The target was the RRM domain of human probable RNA-binding protein 19.

Target sequence: SRLIVKNLPNGMKEERFRQLFAAFGTLTDCSLKFTKDGKFRKFGFIGFKSEEEAQKAQKHFNKSFIDTSRITVEFCKS

Starting antibody Fv, numbered sequentially along each chain: VH: EVQLQESGPGLAKPSQTLSLTCSVTGSSVTSNLWNWIRKFPGNKLEYMGYIDDEGDTYYNPSLKSQISITRDTSKNHYYLQLNSVTTEDTATYYCARLQKTGSPKGVWGTGTTVTVSS VL: DIVLTQSPASLPVSLGQRATISCRASKSVSETVGGVVHWYQQKPGQPPKPLIYLNKYLQSGVPARFSGSGSGTDFTLNIHPVEEEDAATYYCQHYYVNSFTFGGGTKLEIK

The two are predicted to dock like this:
């Protein structure tokens, strides 16, 4: 029940990222990914306690806009 | 700052085609979801449809035989066309940038009232 | 199809008291969708103004006396304490697939 979220806008904060997805359930993982030099890679991961929560979040956010970015939300392979 | 402003005829007769324009500043119509909503007398809101960043459209099924949403990217406008109107189409029409994430907050135009009467 | 039923339709309230506005989604949607709503305030002569997103988060500039809660099919907007400027119509709004469905509205009136 882990999601990868891609094409996040520049300047995305972990707290904002967490709050958006926490609306759909209990998070077990929330991280944004950066290069060694600290440049935002514009993607992150969200883990949910249940598969149902993850499915609802994926359905709601996939191909939606955050700021001017159309994001994608996909399930990670297990 | 993103701003939207509707313009339209104010009055229309039954069976005519209603055409409205939304003028957008502060953002490109190719960069987000661009929506039409109307408010009827009695304060009920009805979602009508959108045109997205790729130019693809969605229409409320209750309107799909009447409605068309298009855009002009060079003028940064998008349009609503509603065919074969009746008095039941009397409403205040809003254009809006709505996002299903709710963040950043949606931006609405000021609205334009259209009265359909003989 | 999602139907959002707001209650009450009209809500008279005294300054300083609590206003509670309810929004209920239809059964056919609540079992397959994430169960989130957004809330809007509309004052006469103005377009709707976003208040709360994703059930409970305040939009920027919205006073802390507004709060939202709920899950599944039942959602609530609370205003406490009610101020004079809160006289308005309030709408809940749900998103499912491609459609932004609005509730019927609740008109808040100051006694």
């Amino acid at each position: 029940s882990r999601l990868i979220v891609k094409n996040l806008p520049n300047g995305m904060k972990e707290e904002r990222f967490r709050q958006l997805f926490a609306a759909f359930g209990t998070l077990t993982d929330c991280s944004l990914k950066f290069t060694k030099d600290g440049k935002f890679r514009k993607f992150g991961f969200i883990g949910f306690k249940s598969e149902e929560e993850a499915q609802k979040a994926q359905k709601h956010f996939n191909k939606s806009f955050i700021d001017t970015s159309r994001i994608t939300v996909e399930f990670c392979k297990s | 700052e993103v701003q939207l402003q509707e313009s339209g005829p104010g009055l229309a007769k039954p069976s005519q085609t209603l055409s409205l324009t939304c003028s957008v500043t502060g953002s490109s119509v190719t960069s987000n979801l661009w929506n039409w909503i109307r408010k009827f007398p009695g304060n009920k809101l009805e979602y009508m449809g959108y045109i997205d960043d790729e130019g693809d459209t969605y229409y409320n099924p209750s309107l799909k035989s009447q409605i068309s949403i298009t855009r002009d990217t060079s003028k940064n406008h998008y349009y609503l066309q509603l065919n074969s109107v009746t008095t039941e189409d009397t409403a205040t029409y809003y254009c809006a940038r709505l996002q299903k994430t709710g963040s950043p907050k949606g931006v609405w135009g000021t609205g334009t009232t259209v009265t359909v009467s003989s | 199809d999602i139907v959002l039923t707001q209650s009450p339709a009209s809500l008279p309230v005294s300054l300083g008291q609590r206003a509670t506005i309810s929004c209920r989604a239809s059964k056919s949607v609540s079992e397959t969708v994430g169960g989130v709503v957004h809330w809007y305030q509309q004052k006469p002569g103005q377009p709707p103004k976003p208040l709360i997103y994703l059930n409970k988060y305040l939009q920027s500039g919205v006073p802390a006396r507004f709060s939202g809660s709920g899950s599944g099919t039942d959602f609530t907007l609370n205003i406490h304490p009610v101020e004079e400027e809160d006289a308005a119509t309030y709408y809940c709004q749900h998103y499912y697939v491609n459609s932004f469905t609005f509730g019927g509205g609740t008109k808040l009136e100051i006694k």

All structures and binding outcomes described here were predicted by computation, and none was measured experimentally.

## Round 1: VH Thr101Glu

VH Thr101, in CDR-H3, lay against target Phe61 and hydrogen-bonded to the backbone of target Phe65. Swapping it for glutamate was predicted to be highly detrimental to binding relative to the parent sequence, which was kept. The variant could not be placed reliably on the target. A longer, charged side chain probably fitted poorly beside the aromatic ring.

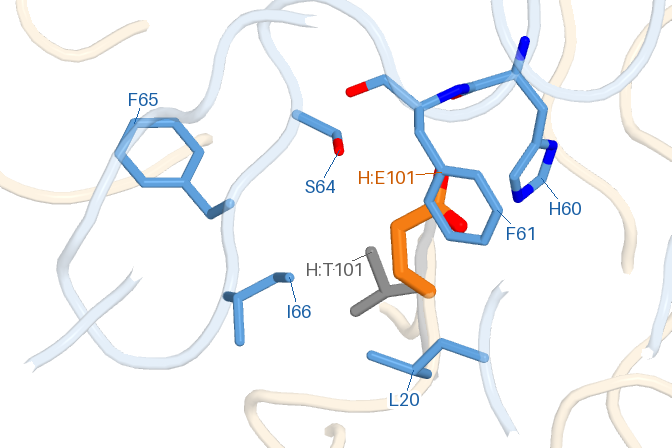
VH Thr101Glu overlaid on the parent pose near target Phe61, Phe65 and Ile66, with the old side chain gray, the new one orange and target residues blue. In every panel, a dashed line is a polar contact in that particular model; the description keeps to bonds found in a majority of the models.

## Round 2: VH Asn32Leu/Glu54Gln

VH Asn32, in CDR-H1, touched target Phe65 and hydrogen-bonded to the backbone of target Asp67, while VH Glu54, in CDR-H2, grazed target Arg70. Against the parent sequence, the predicted advantage went to the variant, and both swaps were carried forward.

VH Leu32 kept the ring contact without the hydrogen bond, and VH Gln54 remained peripheral. Elsewhere, CDR-H3 lost some contacts, while VL Tyr96 gained target Phe24 and His60. Leucine may have suited the nonpolar Phe65 ring, but neither swap was tested alone.

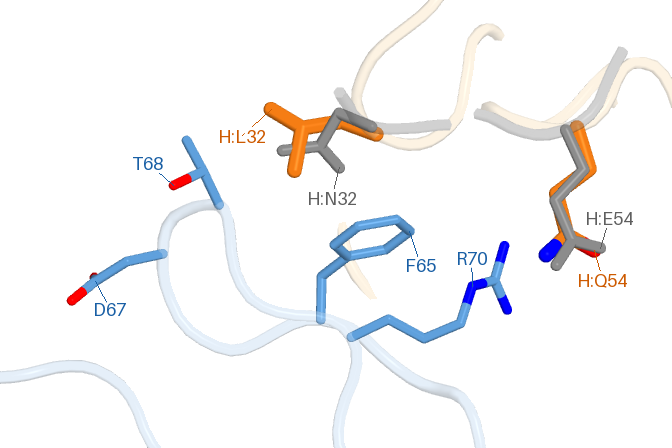
VH Asn32Leu/Glu54Gln with target Phe65, Asp67, Thr68 and Arg70.

## Round 3: VH Leu32Asp/Pro104Leu

VH Leu32 rested on target Phe65, and VH Pro104, in CDR-H3, brushed target Arg16. The variant's predicted affinity sank far below that of the parent sequence, and the pair was dropped.

Both new side chains made only glancing contacts, and VL Tyr96 lost its hold on target Phe24 and His60. Placing a charge beside a nonpolar ring and removing a loop-stiffening proline were both plausible causes.

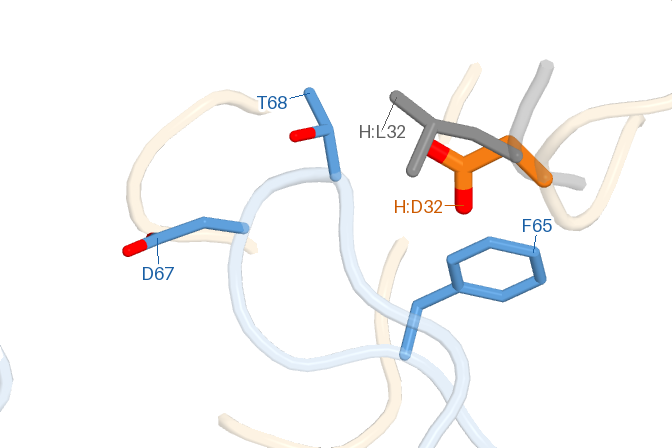
VH Leu32Asp with target Phe65, Asp67 and Thr68.

## Round 4: VH Leu32Phe

The same leucine, lying on target Phe65, was swapped for phenylalanine. Binding was predicted to weaken relative to the parent sequence, so leucine stayed.

VH Phe32 still met target Phe65, but the pose shifted, and VL lost contacts with target Ala23, Lys56 and His60. The larger ring apparently could not be accommodated without disturbing the rest of the interface.

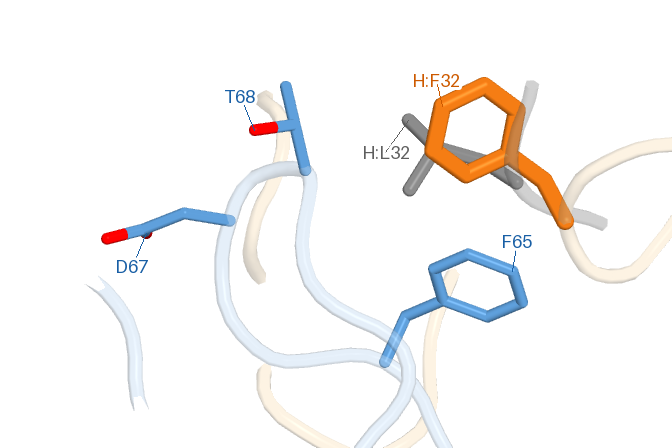
VH Leu32Phe with target Phe65, Asp67 and Thr68.

## Round 5: VH Gln99Trp

VH Gln99, in CDR-H3, only skimmed target Phe65 and Asp67. The swap to tryptophan was a predicted loss for binding and was not kept.

Tryptophan pressed against both residues and hydrogen-bonded to the Asp67 backbone, but VL Val97 lost its backbone hydrogen bond to target His60. The richer local contacts did not explain the result, although the added bulk may have carried a cost elsewhere.

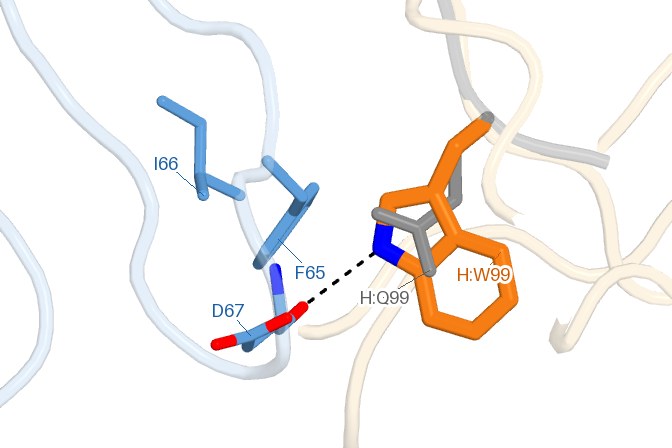
VH Gln99Trp with target Phe65, Ile66 and Asp67.

## Round 6: VH Asp53Lys/VL Leu54Lys

VH Asp53, in CDR-H2, touched target Phe65 and formed a salt bridge with target Arg70. VL Leu54, in CDR-L2, sat against target Leu20 and Ala23. The two lysines were predicted to be severely detrimental to binding, and the parent sequence stood.

No dependable pose emerged. One lysine presumably turned attraction to target Arg70 into repulsion, while the other brought charge onto a nonpolar helical surface. Either might have been enough.

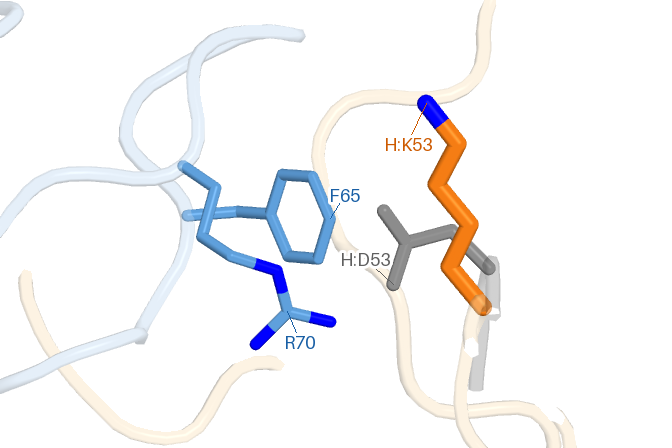
VH Asp53Lys overlaid on the parent pose, with target Phe65 and Arg70.

## Round 7: VL Tyr57Leu

VL Tyr57, in CDR-L2, leaned on the helical target residue Gln19. With leucine in its place, the variant held a large predicted advantage and became the parent sequence.

VL Leu57 reached both Gln19 and Leu20 of the target. Some other VL contacts lapsed, but VH Lys100 and Ser103 gained hydrogen bonds to the target's His60 backbone and Arg16, respectively. Removing the rigid ring may have let the Fv settle more favorably.

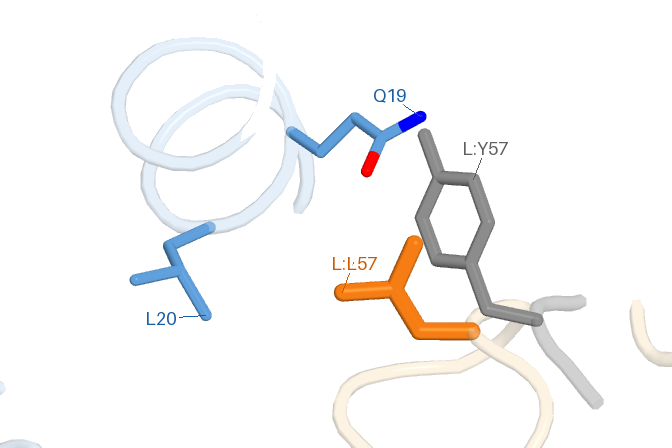
VL Tyr57Leu with target Gln19 and Leu20.

## Round 8: VL Leu57His

The new leucine, touching target Gln19 and Leu20, was next swapped for histidine. Modelled affinity fell far below that of the parent sequence, and leucine was retained.

Histidine contacted target Gln19 and hydrogen-bonded to its backbone but missed Leu20, and VL Asn55 lost its bond to the backbone of target Ala23. Together with the tyrosine result, this suggested that aromatic rings fitted poorly here.

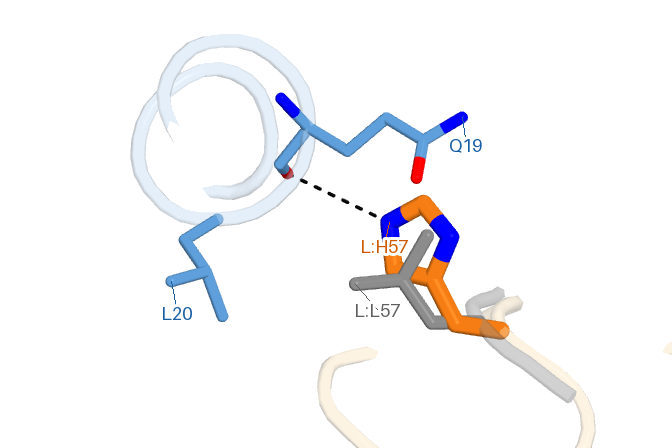
VL Leu57His with target Gln19 and Leu20.

## Round 9: VL Asn55Tyr

VL Asn55, in CDR-L2, hydrogen-bonded to the backbone of target Ala23. With tyrosine there, computed binding was weaker than in the parent sequence, and the swap was discarded.

Tyrosine lay against target Ala23 without forming the bond. A short amide able to reach the backbone was evidently worth more than added surface contact.

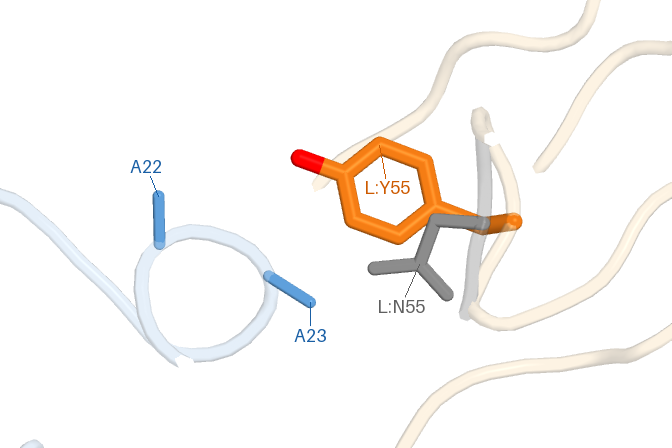
VL Asn55Tyr with target Ala22 and Ala23.

## Round 10: VL Tyr95Glu

VL Tyr95, in CDR-L3, rested against target His60. The swap to glutamate was a predicted gain for binding and entered the parent sequence.

Glutamate kept that contact. VH Lys100, VH Thr101 and VL Leu54 gained target Ser64, Ile66 and Ala23, respectively, while VH Lys100 stopped hydrogen-bonding to target His60 and VL Leu57 left target Leu20. A smaller, acidic side chain may have suited the histidine, although no salt bridge was modelled.

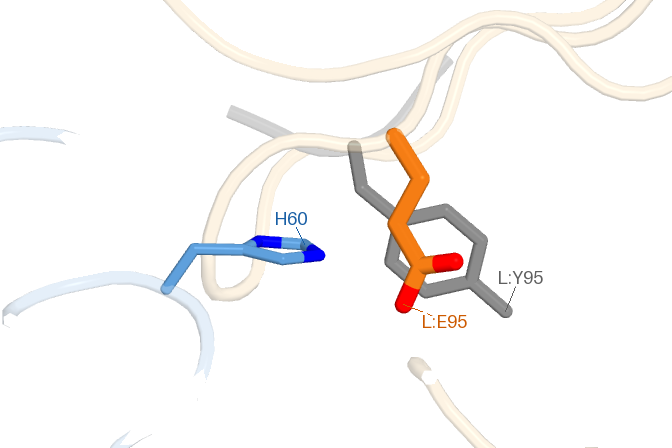
VL Tyr95Glu with target His60.

## Round 11: VH Leu33Met

VH Leu33, in CDR-H1, was another neighbor of target Phe65. Methionine was predicted to be neutral for binding relative to the parent sequence, which was left as it was. The new side chain made the same contact, suggesting that either of these similarly sized hydrophobic residues could serve.

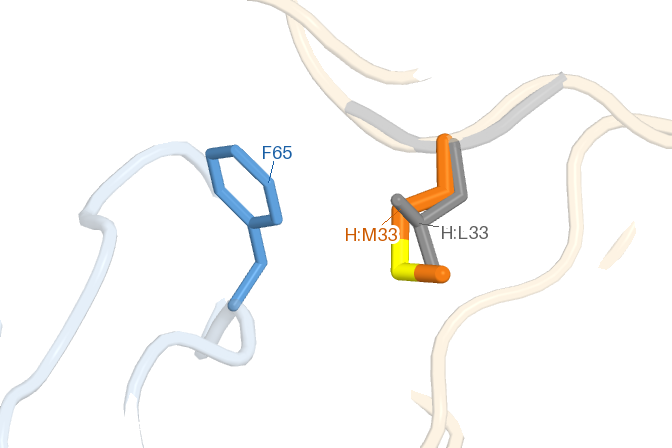
VH Leu33Met with target Phe65.

## Round 12: VL Tyr96Arg

VL Tyr96, in CDR-L3, spanned target Phe24, Lys56 and His60. Against the arginine variant, the parent sequence had a large predicted advantage and was retained.

Arginine only grazed target His60. The CDR-H3 contacts also rearranged, with VH Thr101 bonding to target His60 instead of the Phe65 backbone. Loss of the aromatic packing probably mattered, perhaps compounded by repulsion from target Lys56 and Lys59.

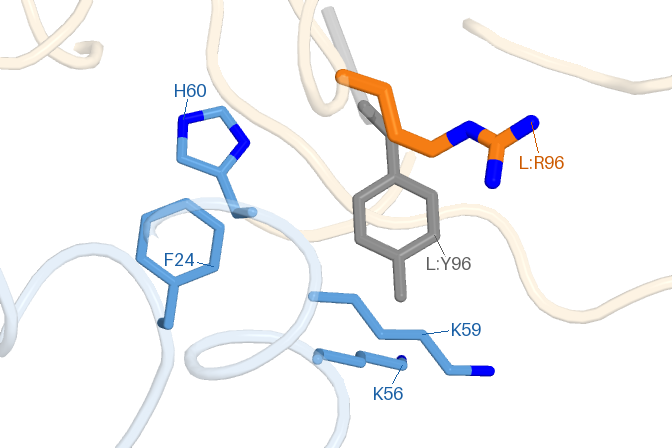
VL Tyr96Arg with target Phe24, Lys56, Lys59 and His60.

## Round 13: VH Ser31His/Gln99Glu

VH Ser31, in CDR-H1, lightly touched target Thr68, as VH Gln99 did target Phe65. The variant's expected affinity dropped below that of the parent sequence, and neither swap was kept.

VH His31 found no stable partner, VH Glu99 brushed target Asp67, and VH Ser103 lost its hydrogen bonds to target Arg16 and Asp67. Repulsion between the acidic side chains may have unsettled CDR-H3, though histidine could also have contributed.

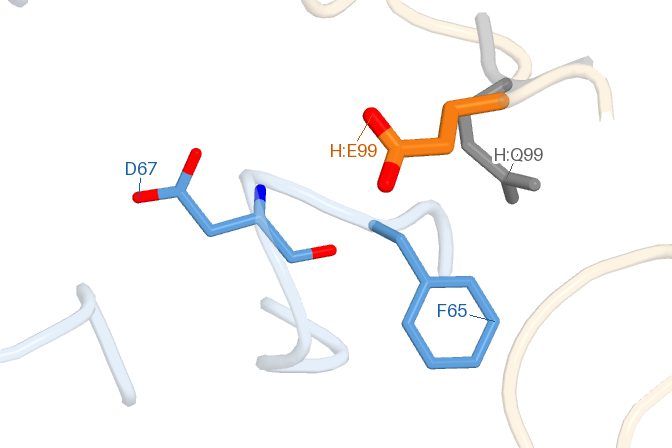
VH Gln99Glu with target Phe65 and Asp67.

## Round 14: VL Val36Arg

VL Val36, in CDR-L1, nestled against target Phe24. With arginine substituted, predicted binding was greatly weakened relative to the parent sequence, so valine remained.

Arginine instead contacted target Ala23 and bonded to its backbone. VL Asn55 lost its own bond there, and VL Leu54 lost target Ala23 and Phe61. The long, charged side chain seemingly displaced CDR-L2 from a patch better served by a compact hydrophobic residue.

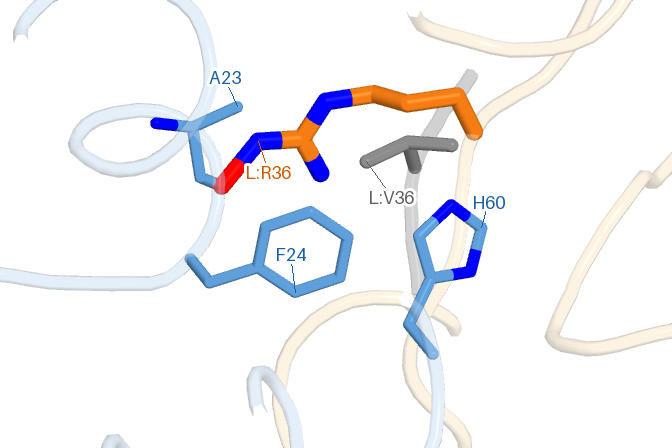
VL Val36Arg with target Ala23, Phe24 and His60.

## Round 15: VH Ser31Asn/VL Leu57Asn

VH Ser31 skimmed target Thr68, and VL Leu57 now rested only on target Gln19. The paired asparagines were binding-neutral in the prediction and were not adopted.

VH Asn31 grazed target Phe65 and Thr68, and VL Asn57 scarcely reached target Gln19. Unless the swaps offset each other, avoiding a ring at VL position 57 probably mattered more than being hydrophobic.

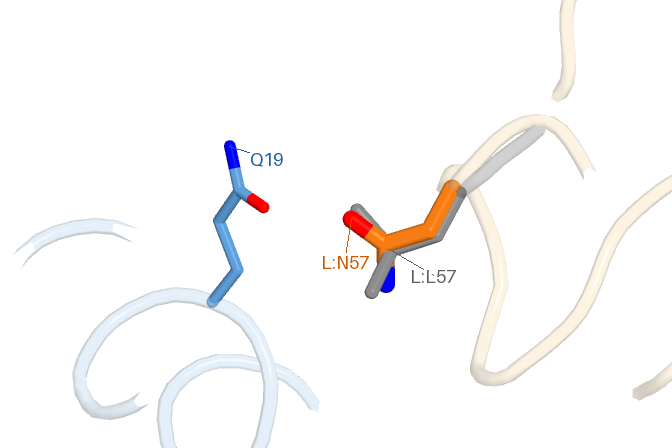
VL Leu57Asn with target Gln19.

## What the predictions favored

The best design carried VH Asn32Leu/Glu54Gln and VL Tyr57Leu/Tyr95Glu. It was predicted to bind far better than the starting Fv, with a confidently modelled interface.

Final sequence: VH: EVQLQESGPGLAKPSQTLSLTCSVTGSSVTSLLWNWIRKFPGNKLEYMGYIDDQGDTYYNPSLKSQISITRDTSKNHYYLQLNSVTTEDTATYYCARLQKTGSPKGVWGTGTTVTVSS VL: DIVLTQSPASLPVSLGQRATISCRASKSVSETVGGVVHWYQQKPGQPPKPLIYLNKLLQSGVPARFSGSGSGTDFTLNIHPVEEEDAATYYCQHEYVNSFTFGGGTKLEIK

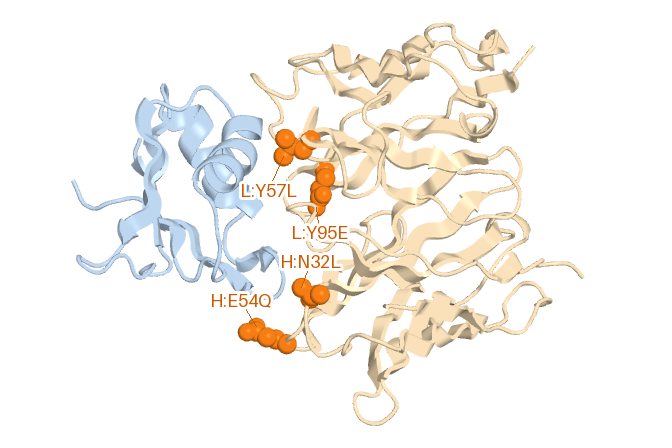
The final complex, with the target pale blue, the binder pale orange and side chains that differ from the start as orange spheres.

In VH, the predictions favored medium-sized, nonaromatic hydrophobic residues at positions 32 and 33 against target Phe65, with Asp52 and Asp53 paired to target Arg70. The small VH Thr101 fitted beside target Phe61 and Ile66 while bonding to the Phe65 backbone, and VH Ser103 bonded to target Arg16 and Asp67.

In VL, they favored aliphatic Val36 and Leu54 on the target's nonpolar helical surface, and a short hydrogen-bonding residue at position 55. Around target His60, they preferred glutamate to tyrosine at VL position 95, but tyrosine to arginine at 96.

The swaps to avoid were those that brought charge into nonpolar contacts, as at VH 101, VL 36 and VL 96, or put rings at VH 32, VH 99, VL 55 or VL 57. Extra local contacts did not improve predicted binding by themselves, so each swap had to be judged across the whole interface.